User: The target is a DUF3224 domain-containing protein from Streptomycetaceae, possibly just one domain of it. Its site is mostly β-strand, mixing aromatic and aliphatic side chains with acidic ones and with backbone groups that need hydrogen-bond partners. How can a 92-residue minibinder cover the greasy parts while satisfying the polar ones?

Target: MTQMRIQATFVVDVWDGTDDDQVDGGPVTGRVELTKTYTEGDVKGSATGHMVTTQGPGGAAYVAQERVTGIMGGRTGTFVLEHRATQVPGTDPVTWAGIVPGSGTGELAGVSGEGSLGHGTLDLQVEFATDGAA

Starting binder: FKFDRNKYSEEEMKEGQKILDKIIEEFPEEYEKQLKEISGSEYSPKVNLLHFDPDDGAFLVEIYNLDTKKYETFLIKYNGEGISILVIPSSV

Folding the sequences together gives this model.
């Protein structure tokens, strides 16, 4: 197993949001289909993802899963990143991200890791499968 | 709302930025009040347009938070009568 801290930047390319529920005085819920490009650092590639969201007067949150296709830590393949954020107004979001177990393909087979997201940034502690003979 | 960052040319984005700037200038007290209520932080006066959806009057923007020293993402909606500002988690 090889451990690596993965740091990368990204931009959101397409955001296709639909709001659904509205209760007077309550939050708006919705869904988002999105795509990303990972631009600099230890991840290069693209992603397609799905989110469910809540935005309201007391705060906002989302949960998402996205499939990343490209190169991570010099290894070519795909993986699925699960992530979420909760934000209380007047504070930074609290975030988490994790690689869905068993989701790695190609040279990323067996990859695991977790970390956080920032503003256009990904920061993960990743463990690659131990045998580079693949 | 919906955006695609490649939908508009550089010239169209510059025109969108001018429109956004004029809208904010039309509602300066409402803008400052809403932004303050969201976070209570001090923000740079420069509002950078990332994307916009003219059919919905929606502007996806980033603004530098002077207290945290980070850019934050907001959605500004304009309906002809006023504006509303919503936090968009920039961590997506």
């Amino acid at each position: 197993m090889t451990q690596m801290r993965i740091q990368a930047t990204f931009v959101v390319d397409v955001w296709d949001g639909t709001d659904d529920d509205q209760v007077d005085g309550g939050p708006v819920t919705g869904r988002v289909e999105l795509t990303k490009t990972y631009t600099e650092g230890d991840v290069k590639g693209s992603a397609t993802g799905h989110m469910v969201t809540t935005q309201g007067p007391g705060g906002a949150a989302y949960v998402a899963q996205e499939r990343v296709t490209g190169i991570m830590g010099g290894r070519t393949g795909t993986f699925v990143l699960e992530h979420r954020a909760t934000q209380v107004p007047g504070t930074d979001p609290v975030t988490w991200a994790g690689i869905v177990p068993g989701s790695g393909t190609g040279e990323l087979a067996g990859v695991s890791g977790e970390g956080s997201l920032g503003h256009g940034t990904l920061d993960l502690q990743v463990e690659f499968a131990t045998d580079g003979a693949a | 709302f919906k955006f695609d960052r490649n939908k508009y040319s550089e010239e169209e984005m510059k025109e969108g930025q001018k429109i956004l700037d004029k809208i904010i200038e039309e509602f300066p007290e409402e803008y400052e009040k809403q932004l303050k209520e969201i976070s209570g932080s001090e923000y740079s006066p420069k509002v950078n347009l990332l994307h916009f959806d003219p059919d919905d009057g929606a502007f996806l923007v980033e603004i530098y938070n002077l207290d945290t020293k980070k850019y934050e993402t907001f959605l500004i909606k304009y309906n002809g009568e006023g504006i509303s500002i919503l936090v968009i988690p920039s961590s997506v």

Expert: The structures and binding effects here are all computed rather than measured, and may be mistaken. The binder starts out holding the site with both ends. Its F1, F3 and R5 pair backbone to backbone with target G17, W15 and D13. At the other end, binder P89 rests on target Y62, and binder V92 lies against target W15, M51 and Y62. Each variant is compared with the parent sequence, the best design so far.

User: What does R5A+T68M+T73S do?

Expert: Computed binding stays about level, so the parent sequence stands. Binder A5 loses the arginine's salt bridge to target D13 but keeps the backbone bond. Binder M68 reaches target G90 and T91, while S73 gives up a faint contact with target H119. The salt bridge seems dispensable here, unless the other mutations compensate.

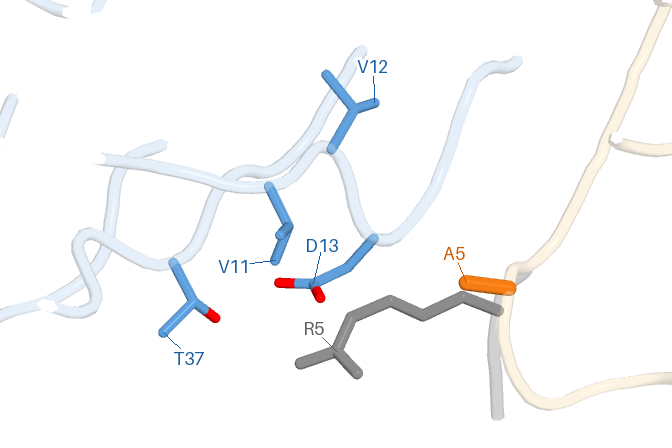
R5A beside target V11, V12 and D13, with the old side chain gray, the new one orange and target residues blue. Each close-up shows one of several predicted models, with close polar atoms joined by dashes; the text counts only contacts that most of the models share.

User: And S91D?

Expert: Expected affinity hardly moves, and the mutation is set aside. In the binder's tail, aspartate keeps serine's contacts with target Y62 and L117, adds packing against P93 and G118, and hydrogen-bonds to the H119 backbone. These additions bring no evident benefit.

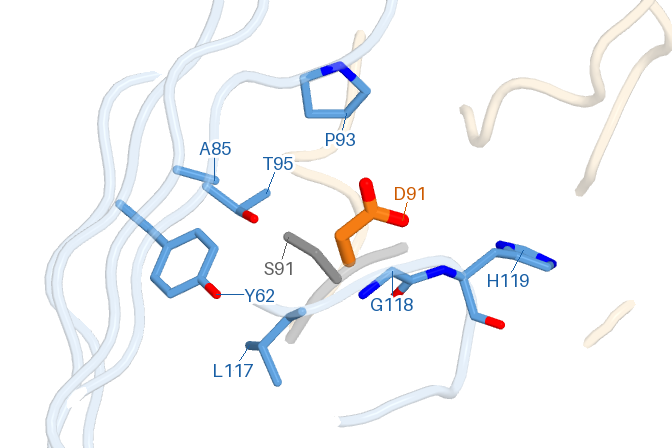
S91D among target Y62, P93, L117, G118 and H119.

User: What about F1P+S39N+T73F?

Expert: This is predicted to improve binding greatly, and it becomes the parent sequence. Binder P1 loses the phenylalanine's packing with target W15 but still pairs with G17. Binder N39 settles against target P89 and binder F73 against target H119, where the old residues only grazed. Binder E72 also gains a hydrogen bond to the target G90 backbone. An aromatic ring is a plausible partner for histidine, but no single mutation can be credited.

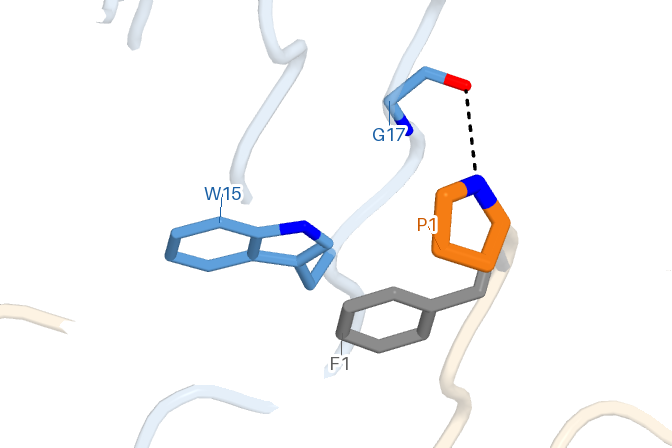
F1P beside target W15 and G17.

User: How does E12Q fare?

Expert: Predicted binding is essentially unchanged, so E12 stays. This position in the binder's first helix has no lasting contact with the target as either acid or amide.

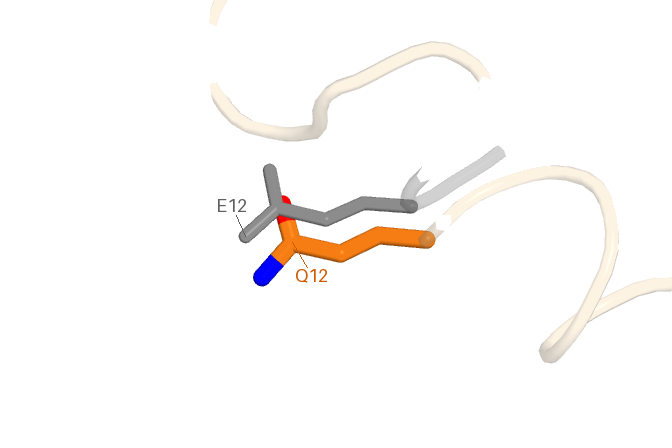
E12Q, with no target residue near enough to show.

User: And R5D+K70Y+S91R?

Expert: Computed binding goes down sharply, and the variant is dropped. In the parent sequence, binder R5 and K70 form salt bridges with target D13 and D92, while binder S91 touches target Y62, L117 and G118. The variant cannot be placed reliably, so its contacts are unknown. Removing those bridges and putting an acid near target D13 could be costly, though the mutations cannot be separated.

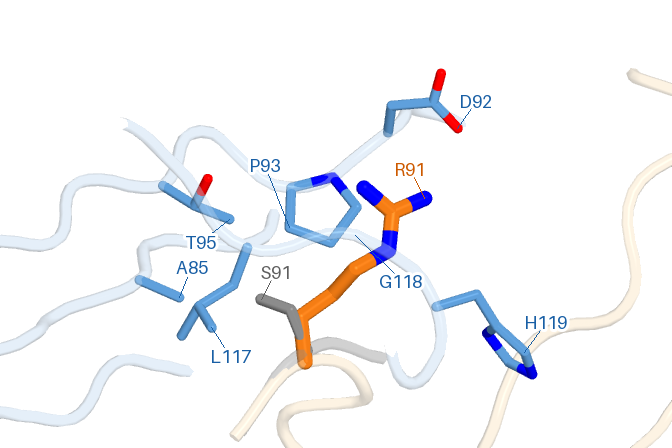
S91R near target D92, P93, L117 and H119.

User: What happens with T68V?

Expert: It is expected to leave affinity much the same and is not kept. Threonine in this binder loop lies against target G90, which the similarly sized valine only brushes, and binder V92 loses contact with target M51. Neither contact appears decisive.

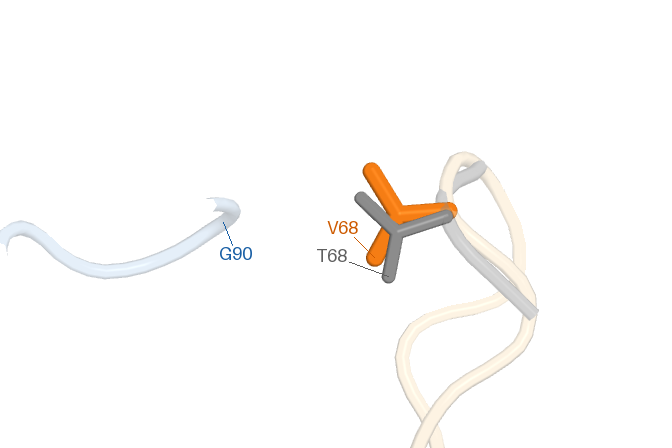
T68V beside target G90.

User: What of H51N?

Expert: The mutation is predicted to improve binding and joins the parent sequence. Neither residue, in the binder's second strand, steadily touches the target, and binder V92 loses its packing with target W15. The contacts do not explain the gain.

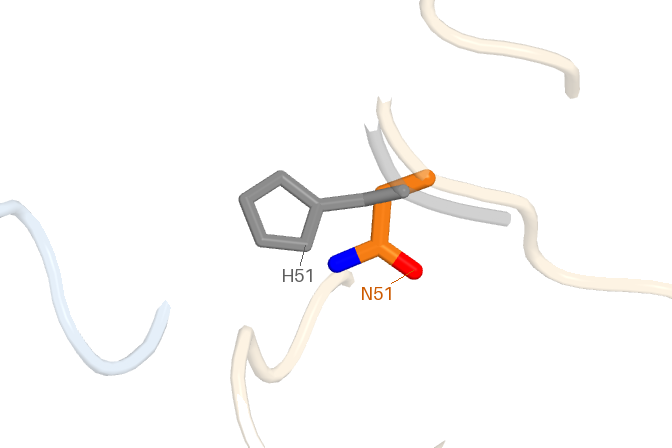
H51N, with no target residue within drawing distance.

User: And E72M?

Expert: It is expected to reduce affinity, so E72 remains. From the binder's fourth strand, glutamate hydrogen-bonds to the backbone of target G90, whereas methionine merely skims target Q87, P89 and G90. Binder I38, T68 and L86 also lose contacts, though V87 and V92 gain some. This target loop probably prefers a good hydrogen-bond acceptor to a greasy chain.

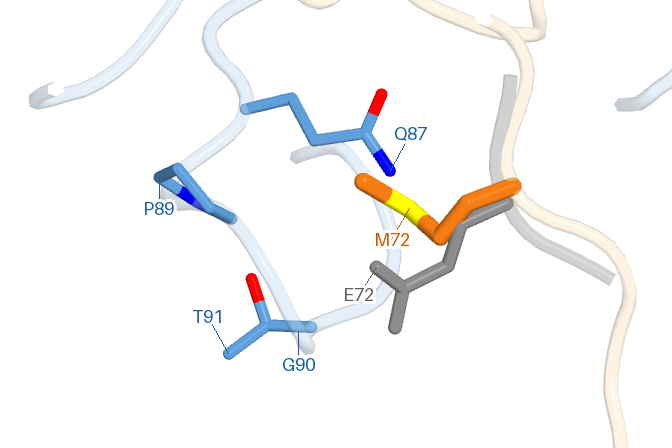
E72M near target Q87, P89 and G90.

User: What does R5E do?

Expert: It is predicted to impair binding severely and is discarded. The backbone bond to target D13 survives, but the salt bridge and the packing with target V11 go, as does binder D4's contact with target V14. Since alanine was tolerated in an earlier combination, repulsion between glutamate and target D13 is a likelier cause than the missing bridge alone.

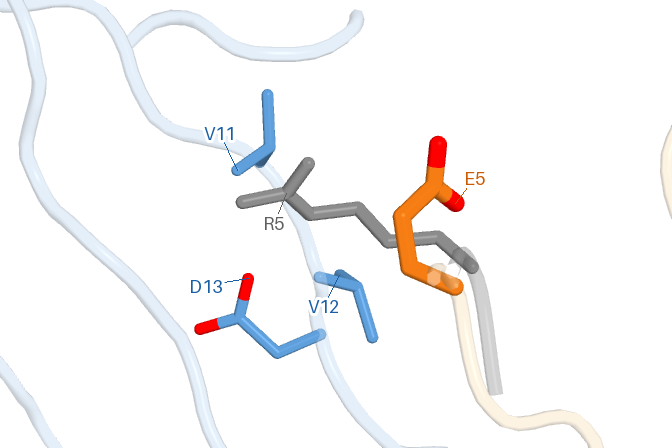
R5E beside target V11, V12 and D13.

User: How about L75T?

Expert: Computed binding holds steady, and the parent sequence is retained. Leucine in the binder's fourth strand only grazes target Q55, so little seems lost when the smaller threonine makes no regular contact.

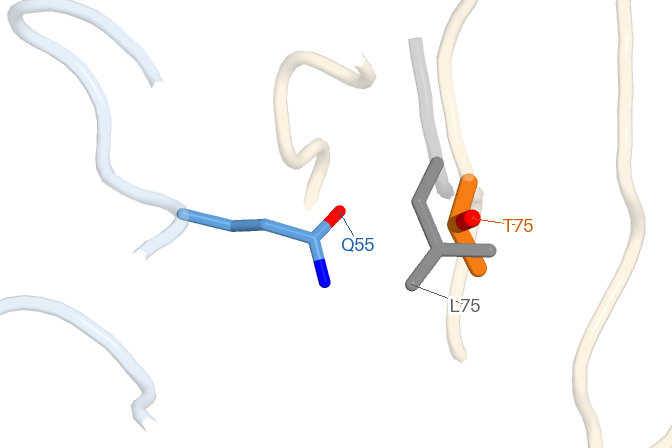
L75T near target Q55.

User: And R5A+I38V+V92A?

Expert: Expected affinity falls a long way, so none is kept. Binder A5 loses the bridge to target D13. Binder V38, in the second helix, keeps target P89 but loses P57. Binder A92 still touches target K36, M51 and Y62, with less side chain to bury. Trimming several residues together may weaken the fit, but the blame cannot be assigned to one.

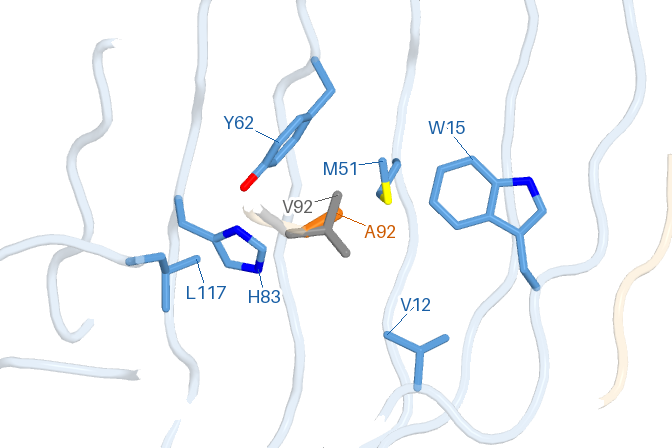
V92A among target W15, M51, Y62 and L117.

User: What comes of S90G?

Expert: No real change in binding is predicted, and S90 stays. Glycine in the binder's tail keeps the backbone bond to target H119 and loses the one to target Q87, suggesting that serine is not essential.

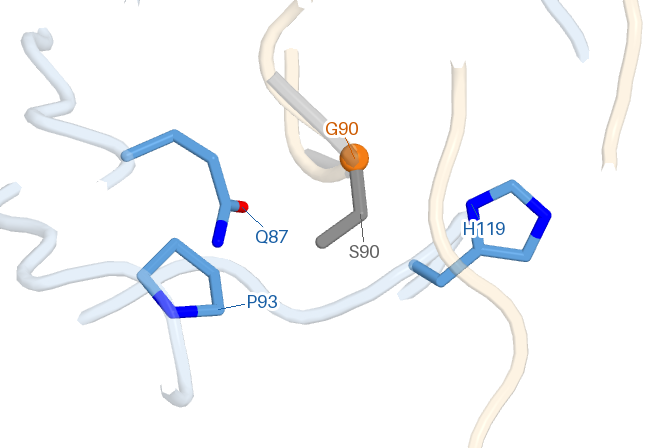
S90G near target Q87, P93 and H119.

User: And N39M?

Expert: Modelled affinity is about the same, so N39 is retained. Methionine loses this binder loop's contact with target P89 at no clear cost, which suggests that the contact contributes little here.

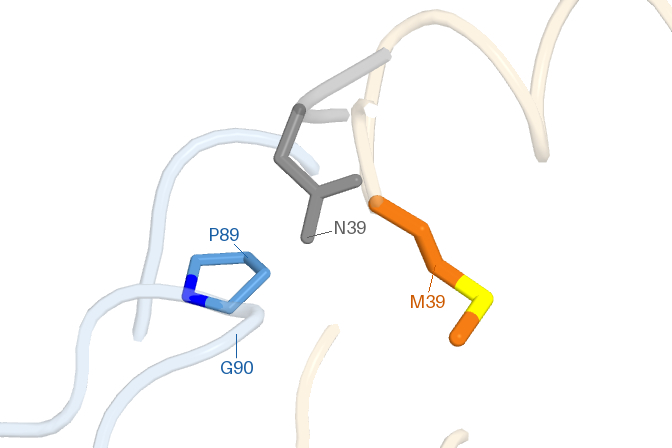
N39M near target P89 and G90.

User: What about F3V?

Expert: Computed binding goes down steeply, and the mutation is rejected. Binder F3 both pairs with the backbone of target W15 and packs against that residue. With valine, no dependable bound arrangement emerges. Valine generally suits strands, so the lost aromatic surface is the more likely problem.

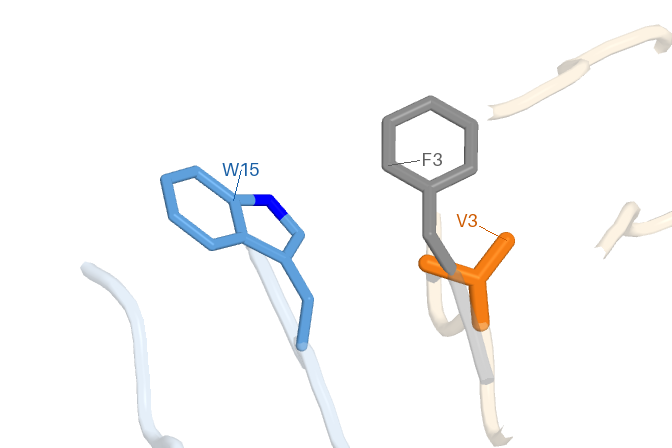
F3V beside target W15.

User: How does V87Q turn out?

Expert: It is predicted to impair binding, so valine stays. Binder V87, in the fifth strand, pairs with the target G56 backbone and nestles among target P57, G59, A60 and P89. Glutamine keeps only target P89 from that set and bonds to the target G90 backbone, while binder E72 loses its bond there. A compact nonpolar side chain seems to fit better.

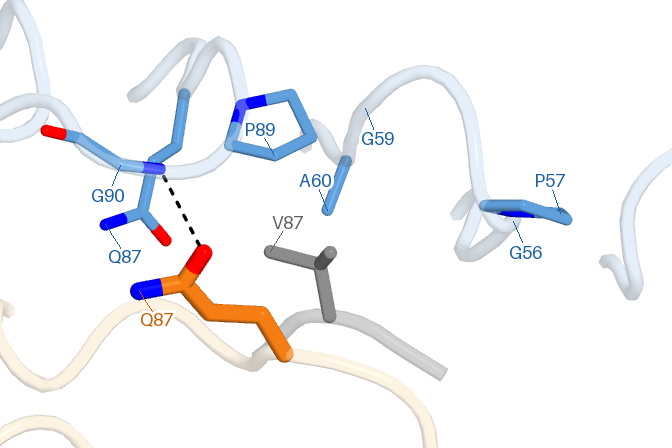
V87Q among target G56, P57, A60, P89 and G90.

User: What does S91D do on the current parent sequence?

Expert: Here it is expected to enhance affinity, and it is carried forward. Serine lay against target L117 and G118. Aspartate touches target P93 and G118, makes a backbone hydrogen bond to Y62 and bonds to the H119 backbone. Elsewhere, binder I88 meets target W15, and binder N39 bonds to the target P89 backbone. The aspartate made similar contacts earlier without benefit, so its value apparently depends on the surrounding sequence.

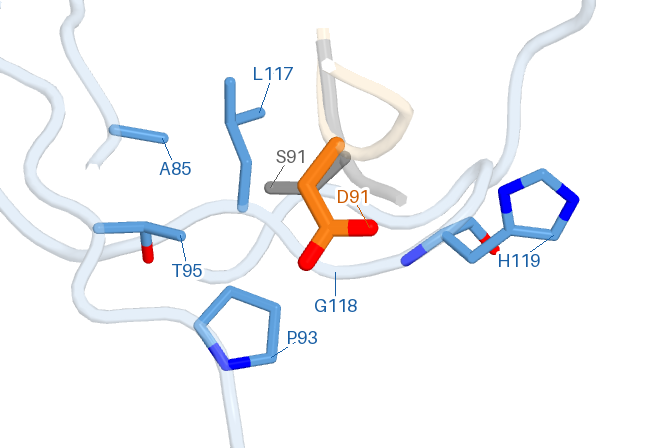
S91D among target P93, L117, G118 and H119.

User: And I88G?

Expert: A large drop in affinity is predicted, and I88 is kept. Isoleucine in the binder's tail rests on target W15, while glycine only brushes target Q55 and Q87. Removing the side chain probably both uncovers nonpolar surface and loosens the tail.

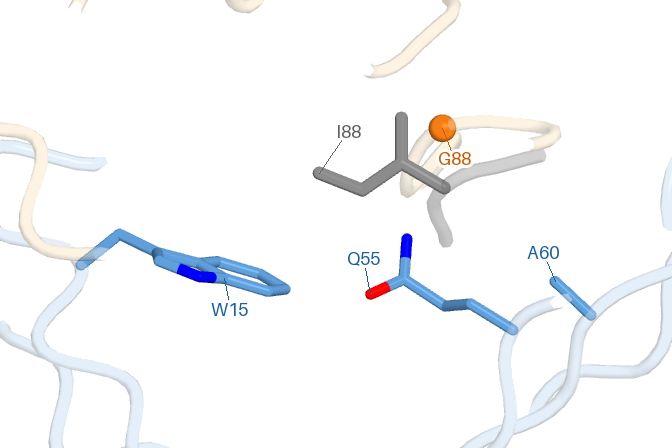
I88G near target W15, Q55 and A60.

User: What about P89Q in the binder?

Expert: Computed binding barely shifts, so proline stays. Both residues touch target A60 and Y62. Glutamine trades target W15 and Q55 for A85, Q87 and a hydrogen bond to the A61 backbone, apparently an even exchange.

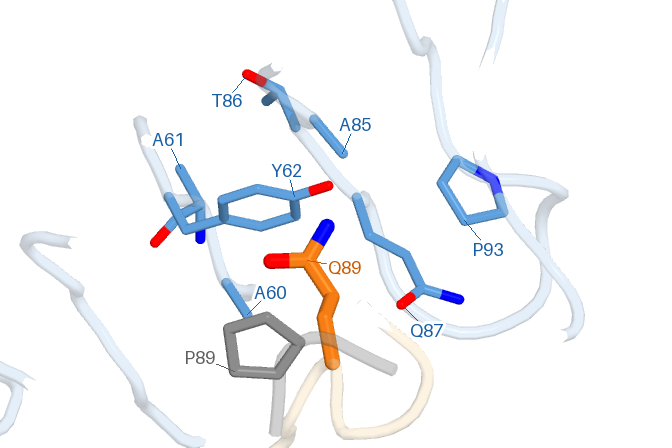
Binder P89Q among target A60, A61, Y62, A85 and Q87.

User: And K77R?

Expert: It is expected to make little difference to affinity and is not adopted. Lysine in the binder's fourth strand scarcely reaches target D19, whereas arginine forms a salt bridge with it. The cost of taking those charges out of water may offset their attraction.

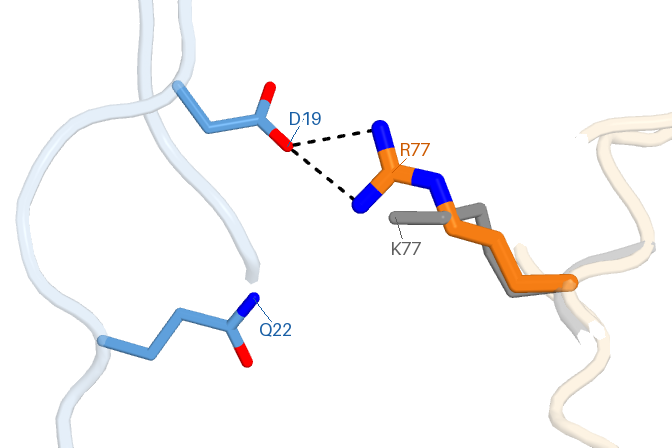
K77R near target D19 and Q22.

User: Which design comes out best, and what does this target want from a binder?

Expert: The best carries F1P+S39N+H51N+T73F+S91D. It is predicted to bind far better than the starting design, with a confidently modelled interface.

Final binder: PKFDRNKYSEEEMKEGQKILDKIIEEFPEEYEKQLKEINGSEYSPKVNLLNFDPDDGAFLVEIYNLDTKKYEFFLIKYNGEGISILVIPSDV

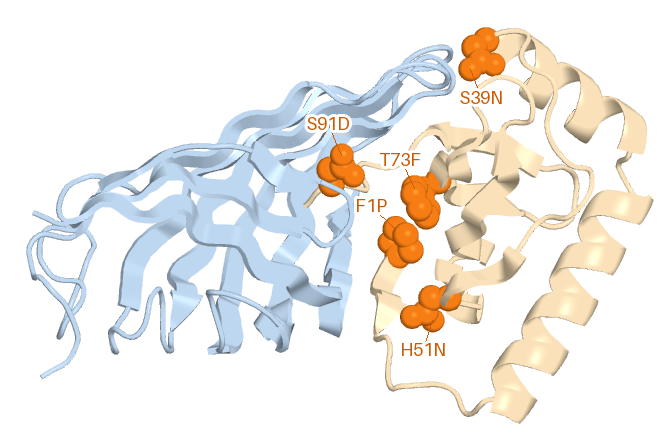
The whole final complex, with the target pale blue, the binder pale orange and side chains that differ from the start as orange spheres.

The predictions favor a binder whose first strand pairs with the target's D13 to G17 stretch, with an aromatic residue at binder position 3 against target W15. Arginine suits binder position 5, and an acid there, beside target D13, is to be avoided.

At the binder's other end, they favor compact, nonpolar V87 by target G56 and A60, and bulky I88 on target W15. Binder V92 covers target W15, L34, M51 and Y62, although its contribution is never isolated. Binder E72 and, in the improved sequence, D91 supply acceptors for the target backbone at G90 and H119. Binder F73 against target H119 belongs to a favorable combination, and N51 helps for reasons the contacts leave open.

The predictions disfavor shrinking binder F3 or I88, putting a longer polar chain at 87, or replacing the acceptor at 72 with a greasy chain. An added salt bridge or hydrogen bond does not by itself ensure better computed binding.